Target, a SnoaL-like domain-containing protein from Actinomycetes: MTDIHAQDLAARYIALWIEPDVESRRRAIQELWVEGGTHILQPPQEIREIAAGLGFDSTTLQAHGHDELDVRVTRSYERFVAPGQFTFRARGNAVRLHDIVKFDWEMVPVGGGEAVGSGLEVLVLDENGRITADYMFPGI

Starting binder, a nanobody: DVQLVESGGGLVQPGGSLRLSCAASESNVSFSAMAWYRQGPGEQRELVAVINLYLPPLYADSVKGRFTISRDNAKNMVYLLMSNLRPEDTAVYYCNRRKGEPWGQGTQVTVSS

In silico complex, binder last:
């Protein structure tokens, strides 16, 4: 497997998060993740520190299975992309090591300009190249 | 710089409700964590509630189940709905972006019979 295949996966992954059509998002989720696949988000350090100071034991946001993934992606789309000012893109640095693909992504203005947000994505794949677990690290 | 203006405070009886408002001067506050703090007489300012992009809203134990933080991005507003108010909720309430921004004047909430 070459980095071109990892870069193709990163592009397909990001395409999901910017897809305006509800049915197309559902199909992409089913094609990308196994049935019990997960998406786990670690908040930036500042948010984790606030949560700890308020007595929370866990500071991750998790989606388990296609229905919960659909909710997560839809909420992200509606908040960040649907207003029309921003979009997401992969940075073109996807690499694969064994069953793991990692890459950076950016939130950028639609008309161009510097990224206003970024993060690291780590995808764990099964033998068929579908995501079993997805770890998102915003603020990287 | 973002300017934040608090309003909606007042005098209320125990068990009553108030809705505080925080008007923001910049439209991009929707991407920031926004927080309500309060400072009672002779006390240090304490965090009450946080609305953020990553986790469900976070609350101090003293207000859980009674206070609700929310956001209206179209109006650049953050709200704190306070229910079942108690005398110990008496304080000046402030909103802030958690980046060391200057504090506003706040809005006074007084819970007294």
């Amino acid at each position: 497997m070459t980095d071109i295949h990892a870069q193709d996966l990163a592009a397909r992954y990001i395409a999901l998060w910017i897809e305006p059509d509800v049915e197309s998002r559902r199909r992409a989720i089913q094609e990308l993740w196994v049935e019990g696949g997960t998406h786990i988000l670690q908040p930036p350090q500042e948010i984790r520190e606030i949560a700890a100071g308020l007595g929370f034991d866990s500071t991750t946001l998790q989606a388990h299975g296609h229905d919960e993934l659909d909710v997560r992606v839809t909420r992200s789309y509606e908040r960040f992309v649907a207003p029309g000012q921003f979009t997401f893109r992969a940075r073109g640095n996807a690499v694969r090591l064994h069953d793991i693909v990692k890459f950076d992504w950016e939130m950028v203005p639609v008309g161009g300009g510097e990224a206003v947000g970024s993060g690291l994505e780590v995808l764990v794949l099964d033998e068929n190249g579908r995501i079993t677990a997805d770890y998102m690290f915003p603020g990287i | 710089d973002v300017q934040l203006v608090e309003s909606g405070g007042g005098l209320v009886q125990p068990g009553g409700s108030l809705r505080l408002s925080c008007a923001a001067s910049e439209s991009n506050v929707s991407f920031s964590a926004m927080a309500w703090y309060r400072q009672g007489p002779g006390e240090q300012r304490e965090l009450v509630a946080v609305i953020n992009l990553y986790l469900p809203p976070l609350y101090a134990d003293s207000v859980k189940g009674r206070f609700t933080i929310s956001r209206d991005n179209a109006k650049n507003m953050v709200y704190l709905l306070m229910s079942n108010l108690r005398p110990e909720d008496t304080a000046v309430y402030y909103c802030n972006r958690r980046k060391g921004e200057p504090w506003g004047q706040g809005t006074q909430v007084t819970v007294s019979s």

The site was largely hydrophobic. It comprised the target's helical residues Glu46, Ile47, Ile50, Ala51, Leu54, Arg79 and Phe80, strand residues including Leu41, Phe86, Met107, Val116 and Pro138, and loop residues including Pro43, Pro44, Phe56 and Thr59. The nanobody, numbered sequentially along its chain, approached mainly through CDR2, with Phe31 in CDR1, Leu47 in the framework and Arg98 in CDR3 also in contact. All structures and binding outcomes described here were computed, and none was measured.

The mutant combining asparagine 52 to aspartate, leucine 55 to valine and arginine 98 to glutamine was, as modelled, a weaker binder than the starting nanobody, which remained the working design. The original residues had lain against the target's Ile47, its Pro43, Ile47 and Thr59, and its Ile50, respectively. No reliable complex emerged, perhaps because a charge and a shorter side chain suited this nonpolar surface poorly.

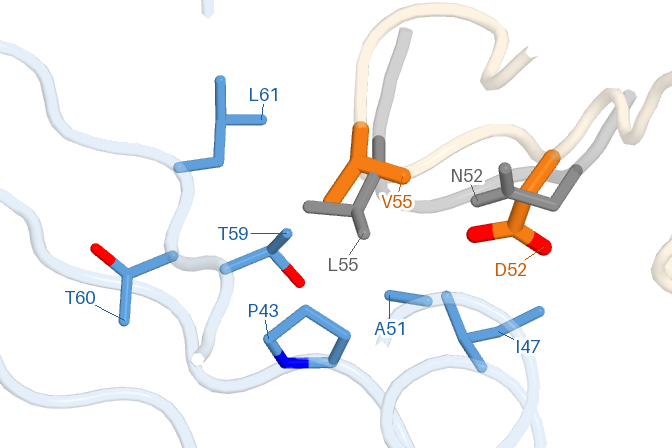
Leucine 55 to valine and asparagine 52 to aspartate near the target's Pro43, Ile47 and Thr59, with old side chains gray, new ones orange and target residues blue. Throughout, dashed lines are the polar contacts of just the one model drawn; a bond that most other predictions lack is treated as absent in the text.

The effect of phenylalanine 31 to arginine, leucine 58 to isoleucine and arginine 98 to tyrosine was predicted to be weaker binding, with an uncertain placement. Phe31 had covered the target's Phe80, Phe86 and Met107, and Leu58 its Ala51 and Phe56. A charge on the first patch or altered branching on the second could have been responsible.

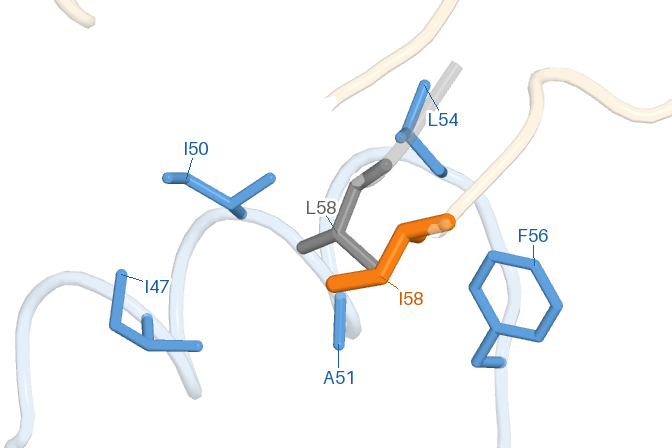
Leucine 58 to isoleucine beside the target's Ala51, Leu54 and Phe56.

Replacing phenylalanine 31 with aspartate, leucine 55 with lysine and arginine 98 with alanine greatly weakened the predicted interaction. Charged groups took the place of hydrophobic side chains facing the target's Phe80 and Ile47, and the cost of shedding their water may explain why no dependable complex formed.

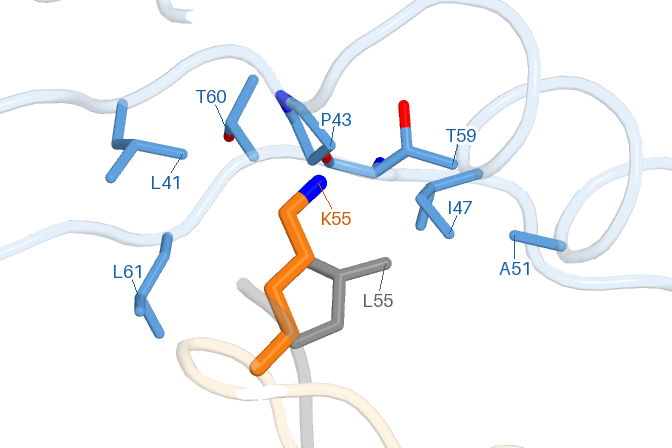
Leucine 55 to lysine, overlaid on the earlier design's pose, near the target's Pro43, Ile47 and Thr59.

The mutant carrying leucine 53 to serine, tyrosine 54 to aspartate and arginine 98 to isoleucine appeared in the model to bind less well. Leu53 had rested on the target's Arg79 and Phe80, while Tyr54 had spanned Leu41, Pro43, Pro44, Ile47 and Pro138. The mutant's position was unresolved, and its small polar residues probably could not cover the same surface.

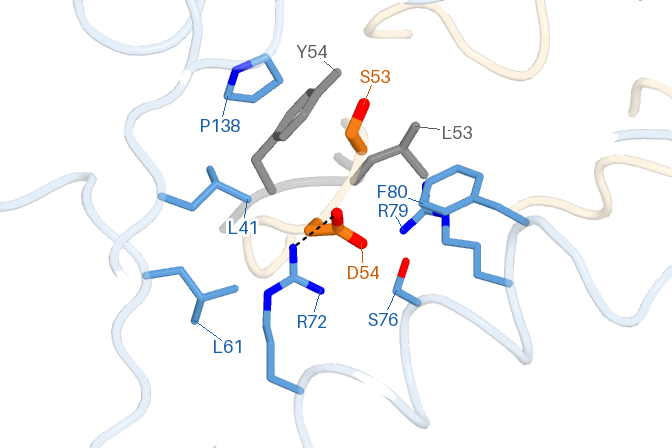
Tyrosine 54 to aspartate and leucine 53 to serine among the target's Leu41, Arg79, Phe80 and Pro138.

The expected effect of tyrosine 54 to isoleucine alone was a decline in binding, again without a trustworthy structure. Hydrophobicity was therefore apparently insufficient here. Flat aromatic rings stack well on prolines, and a branched aliphatic chain may have matched the target's Pro43, Pro44 and Pro138 less closely.

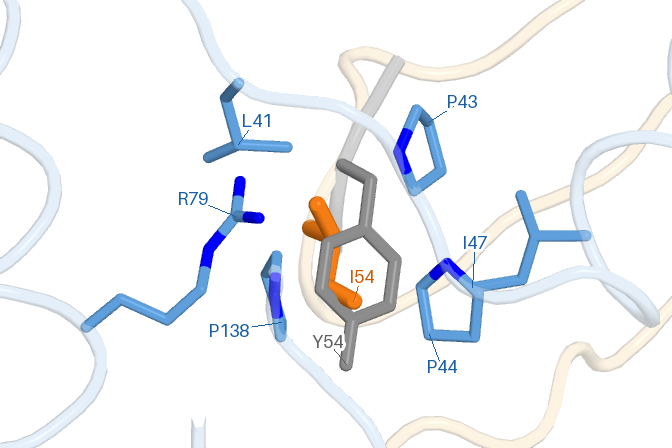
Tyrosine 54 to isoleucine near the target's Pro43, Pro44 and Pro138.

Together, phenylalanine 31 to tyrosine, valine 50 to glutamine and leucine 55 to phenylalanine sharply weakened the computed interaction and left the complex ill defined. Glutamine brought an amide to where Val50 had met the target's Ile50, and the other replacements added bulk at existing contacts. Either polarity or crowding could have contributed.

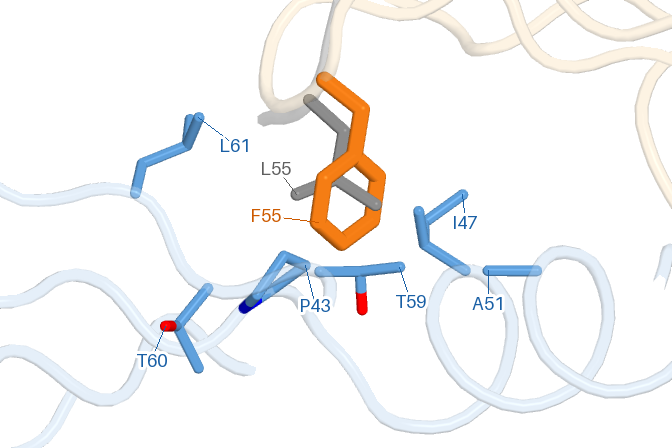
Leucine 55 to phenylalanine beside the target's Pro43, Ile47 and Thr59.

The mutant with serine 30 to phenylalanine, phenylalanine 31 to leucine and leucine 55 to isoleucine was predicted to be a stronger binder, and became the working design. Ser30 had made no lasting contact, whereas Phe30 reached the target's Phe86. Leu31 gave up Phe80 and Phe86, kept Met107 and added Val116. Ile55 retained the leucine's partners, although Tyr54 lost the target's Ile47. Sharing the hydrophobic patch between adjacent CDR1 residues may have helped, but no replacement was tested separately.

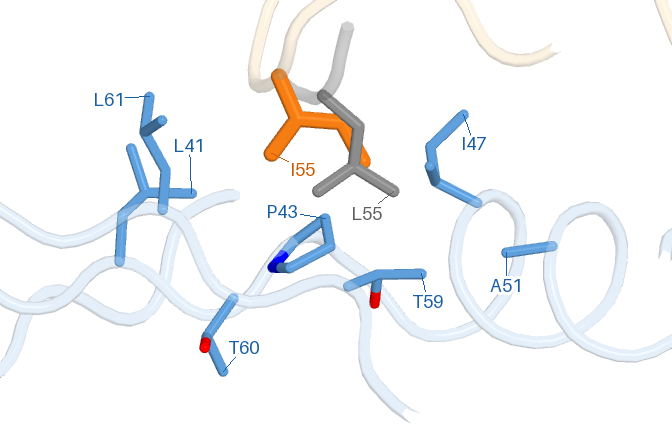
Leucine 55 to isoleucine near the target's Pro43, Ile47 and Thr59.

The predicted consequence of leucine 58 to valine was much weaker binding. With this replacement alone, the nanobody could no longer be placed with confidence. Valine is shorter and branches closer to the backbone, so it presumably failed to fit the target's Ala51 and Phe56 as leucine had.

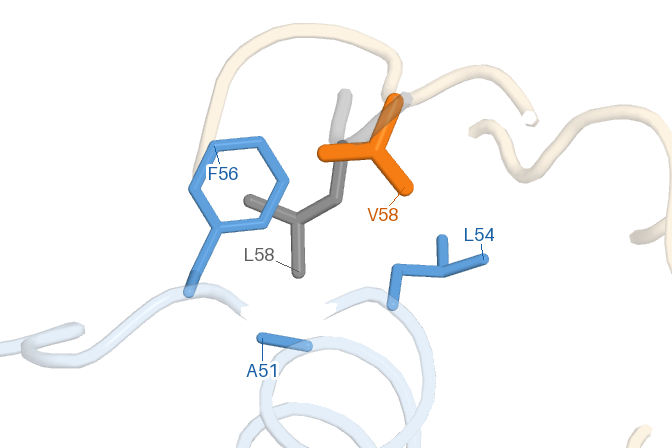
Leucine 58 to valine facing the target's Ala51, Leu54 and Phe56.

Introducing tyrosine 54 to arginine, leucine 58 to aspartate and arginine 98 to aspartate severely weakened the modelled interaction, and no credible arrangement was found. Charges displaced the side chains that had covered the target's prolines and Phe56. Arg98 had only grazed the target's Glu46, but an aspartate there may have added repulsion.

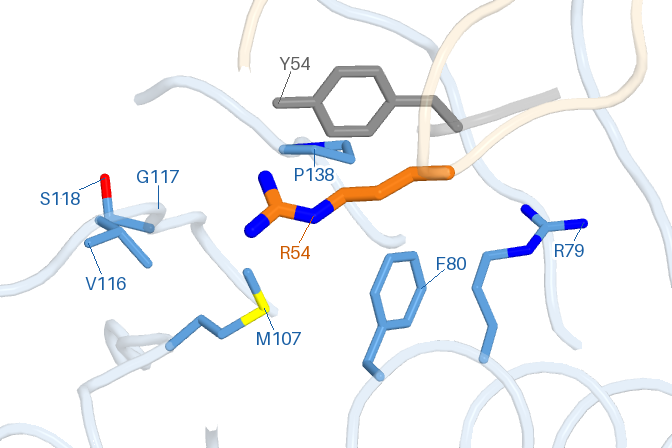
Tyrosine 54 to arginine, overlaid on the earlier design's pose, with the target's Arg79, Phe80, Met107 and Pro138.

The mutant bearing phenylalanine 30 to glutamate, tyrosine 54 to leucine and proline 56 to alanine was computed to be a far weaker binder, of uncertain orientation. It lacked the rings that had met the target's Phe86 and its proline cluster. Pro56 had merely brushed the target's Leu61, although its rigidity may have supported CDR2.

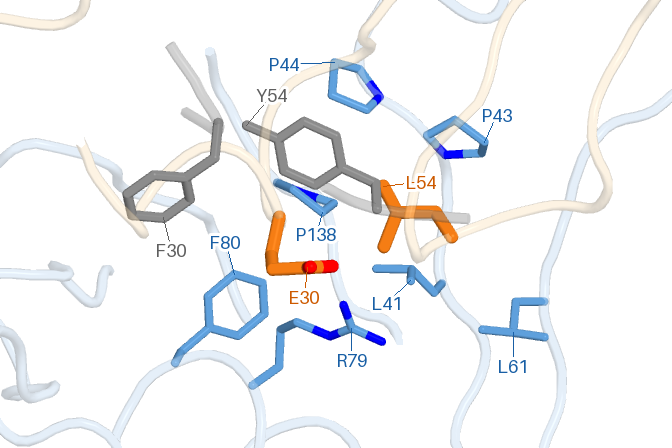
Tyrosine 54 to leucine and phenylalanine 30 to glutamate, with the target's Pro43, Pro44, Phe80 and Pro138.

The predicted effect of valine 29 to isoleucine, serine 32 to tyrosine and alanine 33 to isoleucine was stronger binding, and all were carried into the working design. Ala33 had scarcely reached the target's Ile47, whereas Ile33 sat against both Glu46 and Ile47. Filling this space was a plausible cause. Positions 29 and 32 made no persistent target contact before or after, but could have shaped the loop.

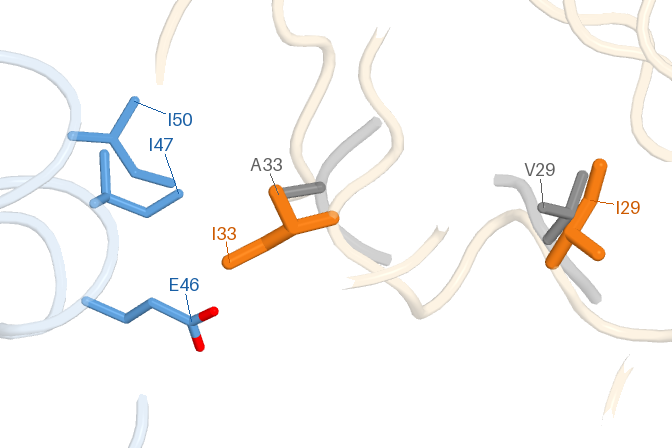
Alanine 33 to isoleucine and valine 29 to isoleucine, with the target's Glu46, Ile47 and Ile50.

Combining phenylalanine 30 to serine, asparagine 52 to serine and leucine 53 to proline weakened the expected interaction. Phe30 had by then engaged the target's Phe80 and Phe86, while Ser30 only skimmed Arg79 and Phe80. Ser52 preserved the asparagine's contact with Ile47 and its backbone hydrogen bond to Arg79. Pro53 kept Phe80 but lost Met107, and the binder's Leu31 gained Phe80. Reduced hydrophobic coverage offered one explanation.

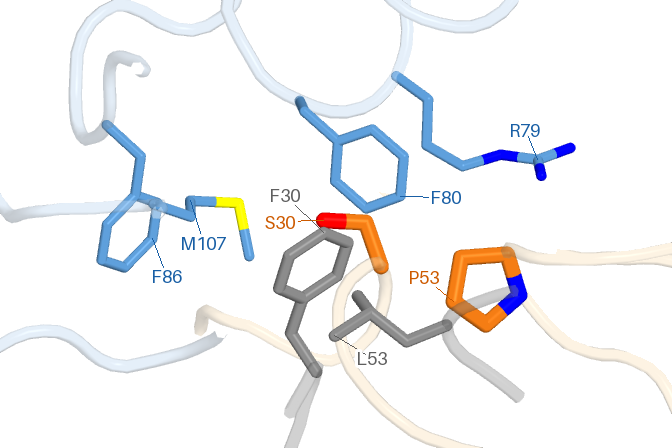
Leucine 53 to proline and phenylalanine 30 to serine near the target's Arg79, Phe80, Phe86 and Met107.

The lysine 99 to alanine mutant, modelled with the target, was seemingly no different as a binder and was not retained. Neither side chain at this CDR3 position held a consistent contact with the target, so there was probably little to lose.

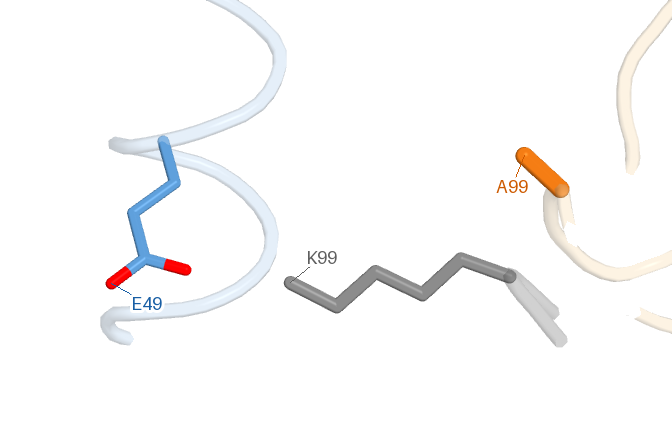
Lysine 99 to alanine with the target's Glu49.

The computed result of leucine 31 to proline, leucine 53 to phenylalanine and proline 56 to valine was a large loss of binding. The original residues had met the target's Val116, its Phe80 and Met107, and its Leu61, respectively. No reliable structure was obtained, but adding a proline to one loop and removing one from another may have distorted both, and Phe53 may have been too bulky.

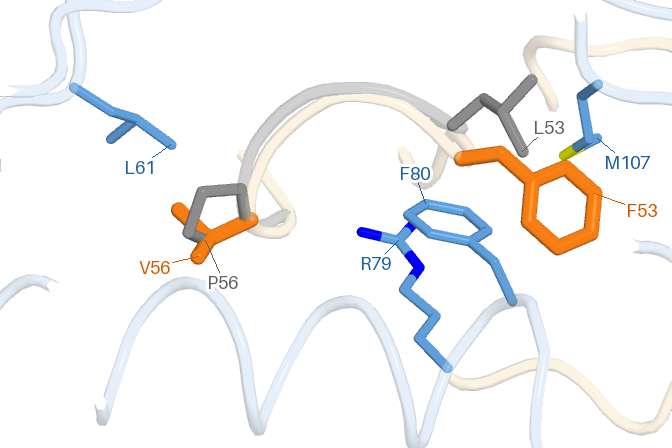
Leucine 53 to phenylalanine and proline 56 to valine, overlaid on the earlier design's pose, near the target's Leu61, Phe80 and Met107.

On its own, leucine 53 to proline strengthened the predicted interaction and entered the working design. Pro53 stayed on the target's Phe80 and formed a backbone hydrogen bond to Arg79. It relinquished Met107, which the binder's Phe30 and Leu31 took up. The compact ring may have stiffened CDR2 while making room for CDR1. The earlier decline with this proline therefore pointed to the accompanying Ser30, Ser52 or both.

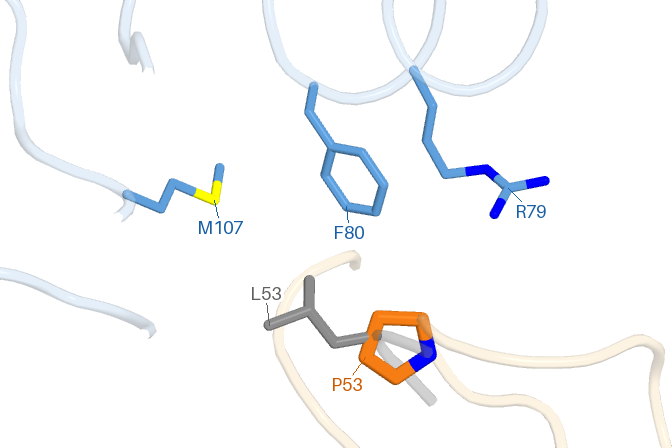
Leucine 53 to proline beside the target's Arg79, Phe80 and Met107.

This mutant was the best design overall: DVQLVESGGGLVQPGGSLRLSCAASESNIFLYIMAWYRQGPGEQRELVAVINPYIPPLYADSVKGRFTISRDNAKNMVYLLMSNLRPEDTAVYYCNRRKGEPWGQGTQVTVSS

It carried Ile29, Phe30, Leu31, Tyr32, Ile33, Pro53 and Ile55, and was predicted to bind far better than the starting nanobody, with a confidently modelled interface. At the margins, its Arg98 and Lys99 met the target's Glu46, while its framework Arg71 lay close to the like-charged Arg79 of the target.

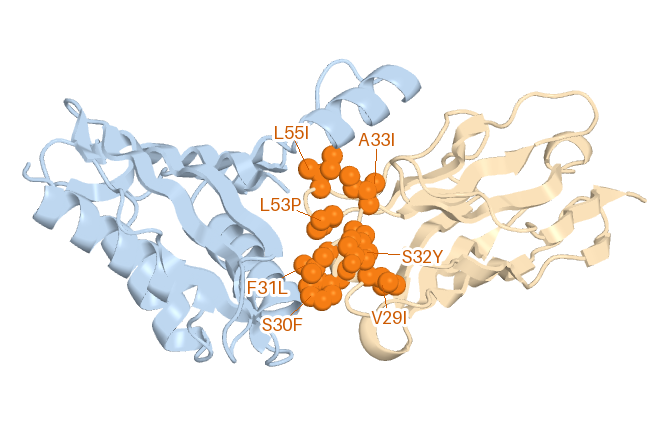
The final complex, with the target pale blue, the binder pale orange and side chains differing from the start as orange spheres.

The predictions favored closely fitted hydrophobic side chains in CDR1 and CDR2. Replacements made alone gave the clearest evidence, supporting proline at binder position 53 against the target's Arg79 and Phe80, tyrosine at 54 against its prolines, and leucine at 58 against Ala51 and Phe56. Grouped replacements supported phenylalanine at 30 and leucine at 31 over the patch formed by Phe80, Phe86, Met107 and Val116, with isoleucines at 33 and 55 around the target's Ile47. The models disfavored isoleucine at 54, valine at 58 and every combination that placed a charge at 30, 31, 54, 55 or 58.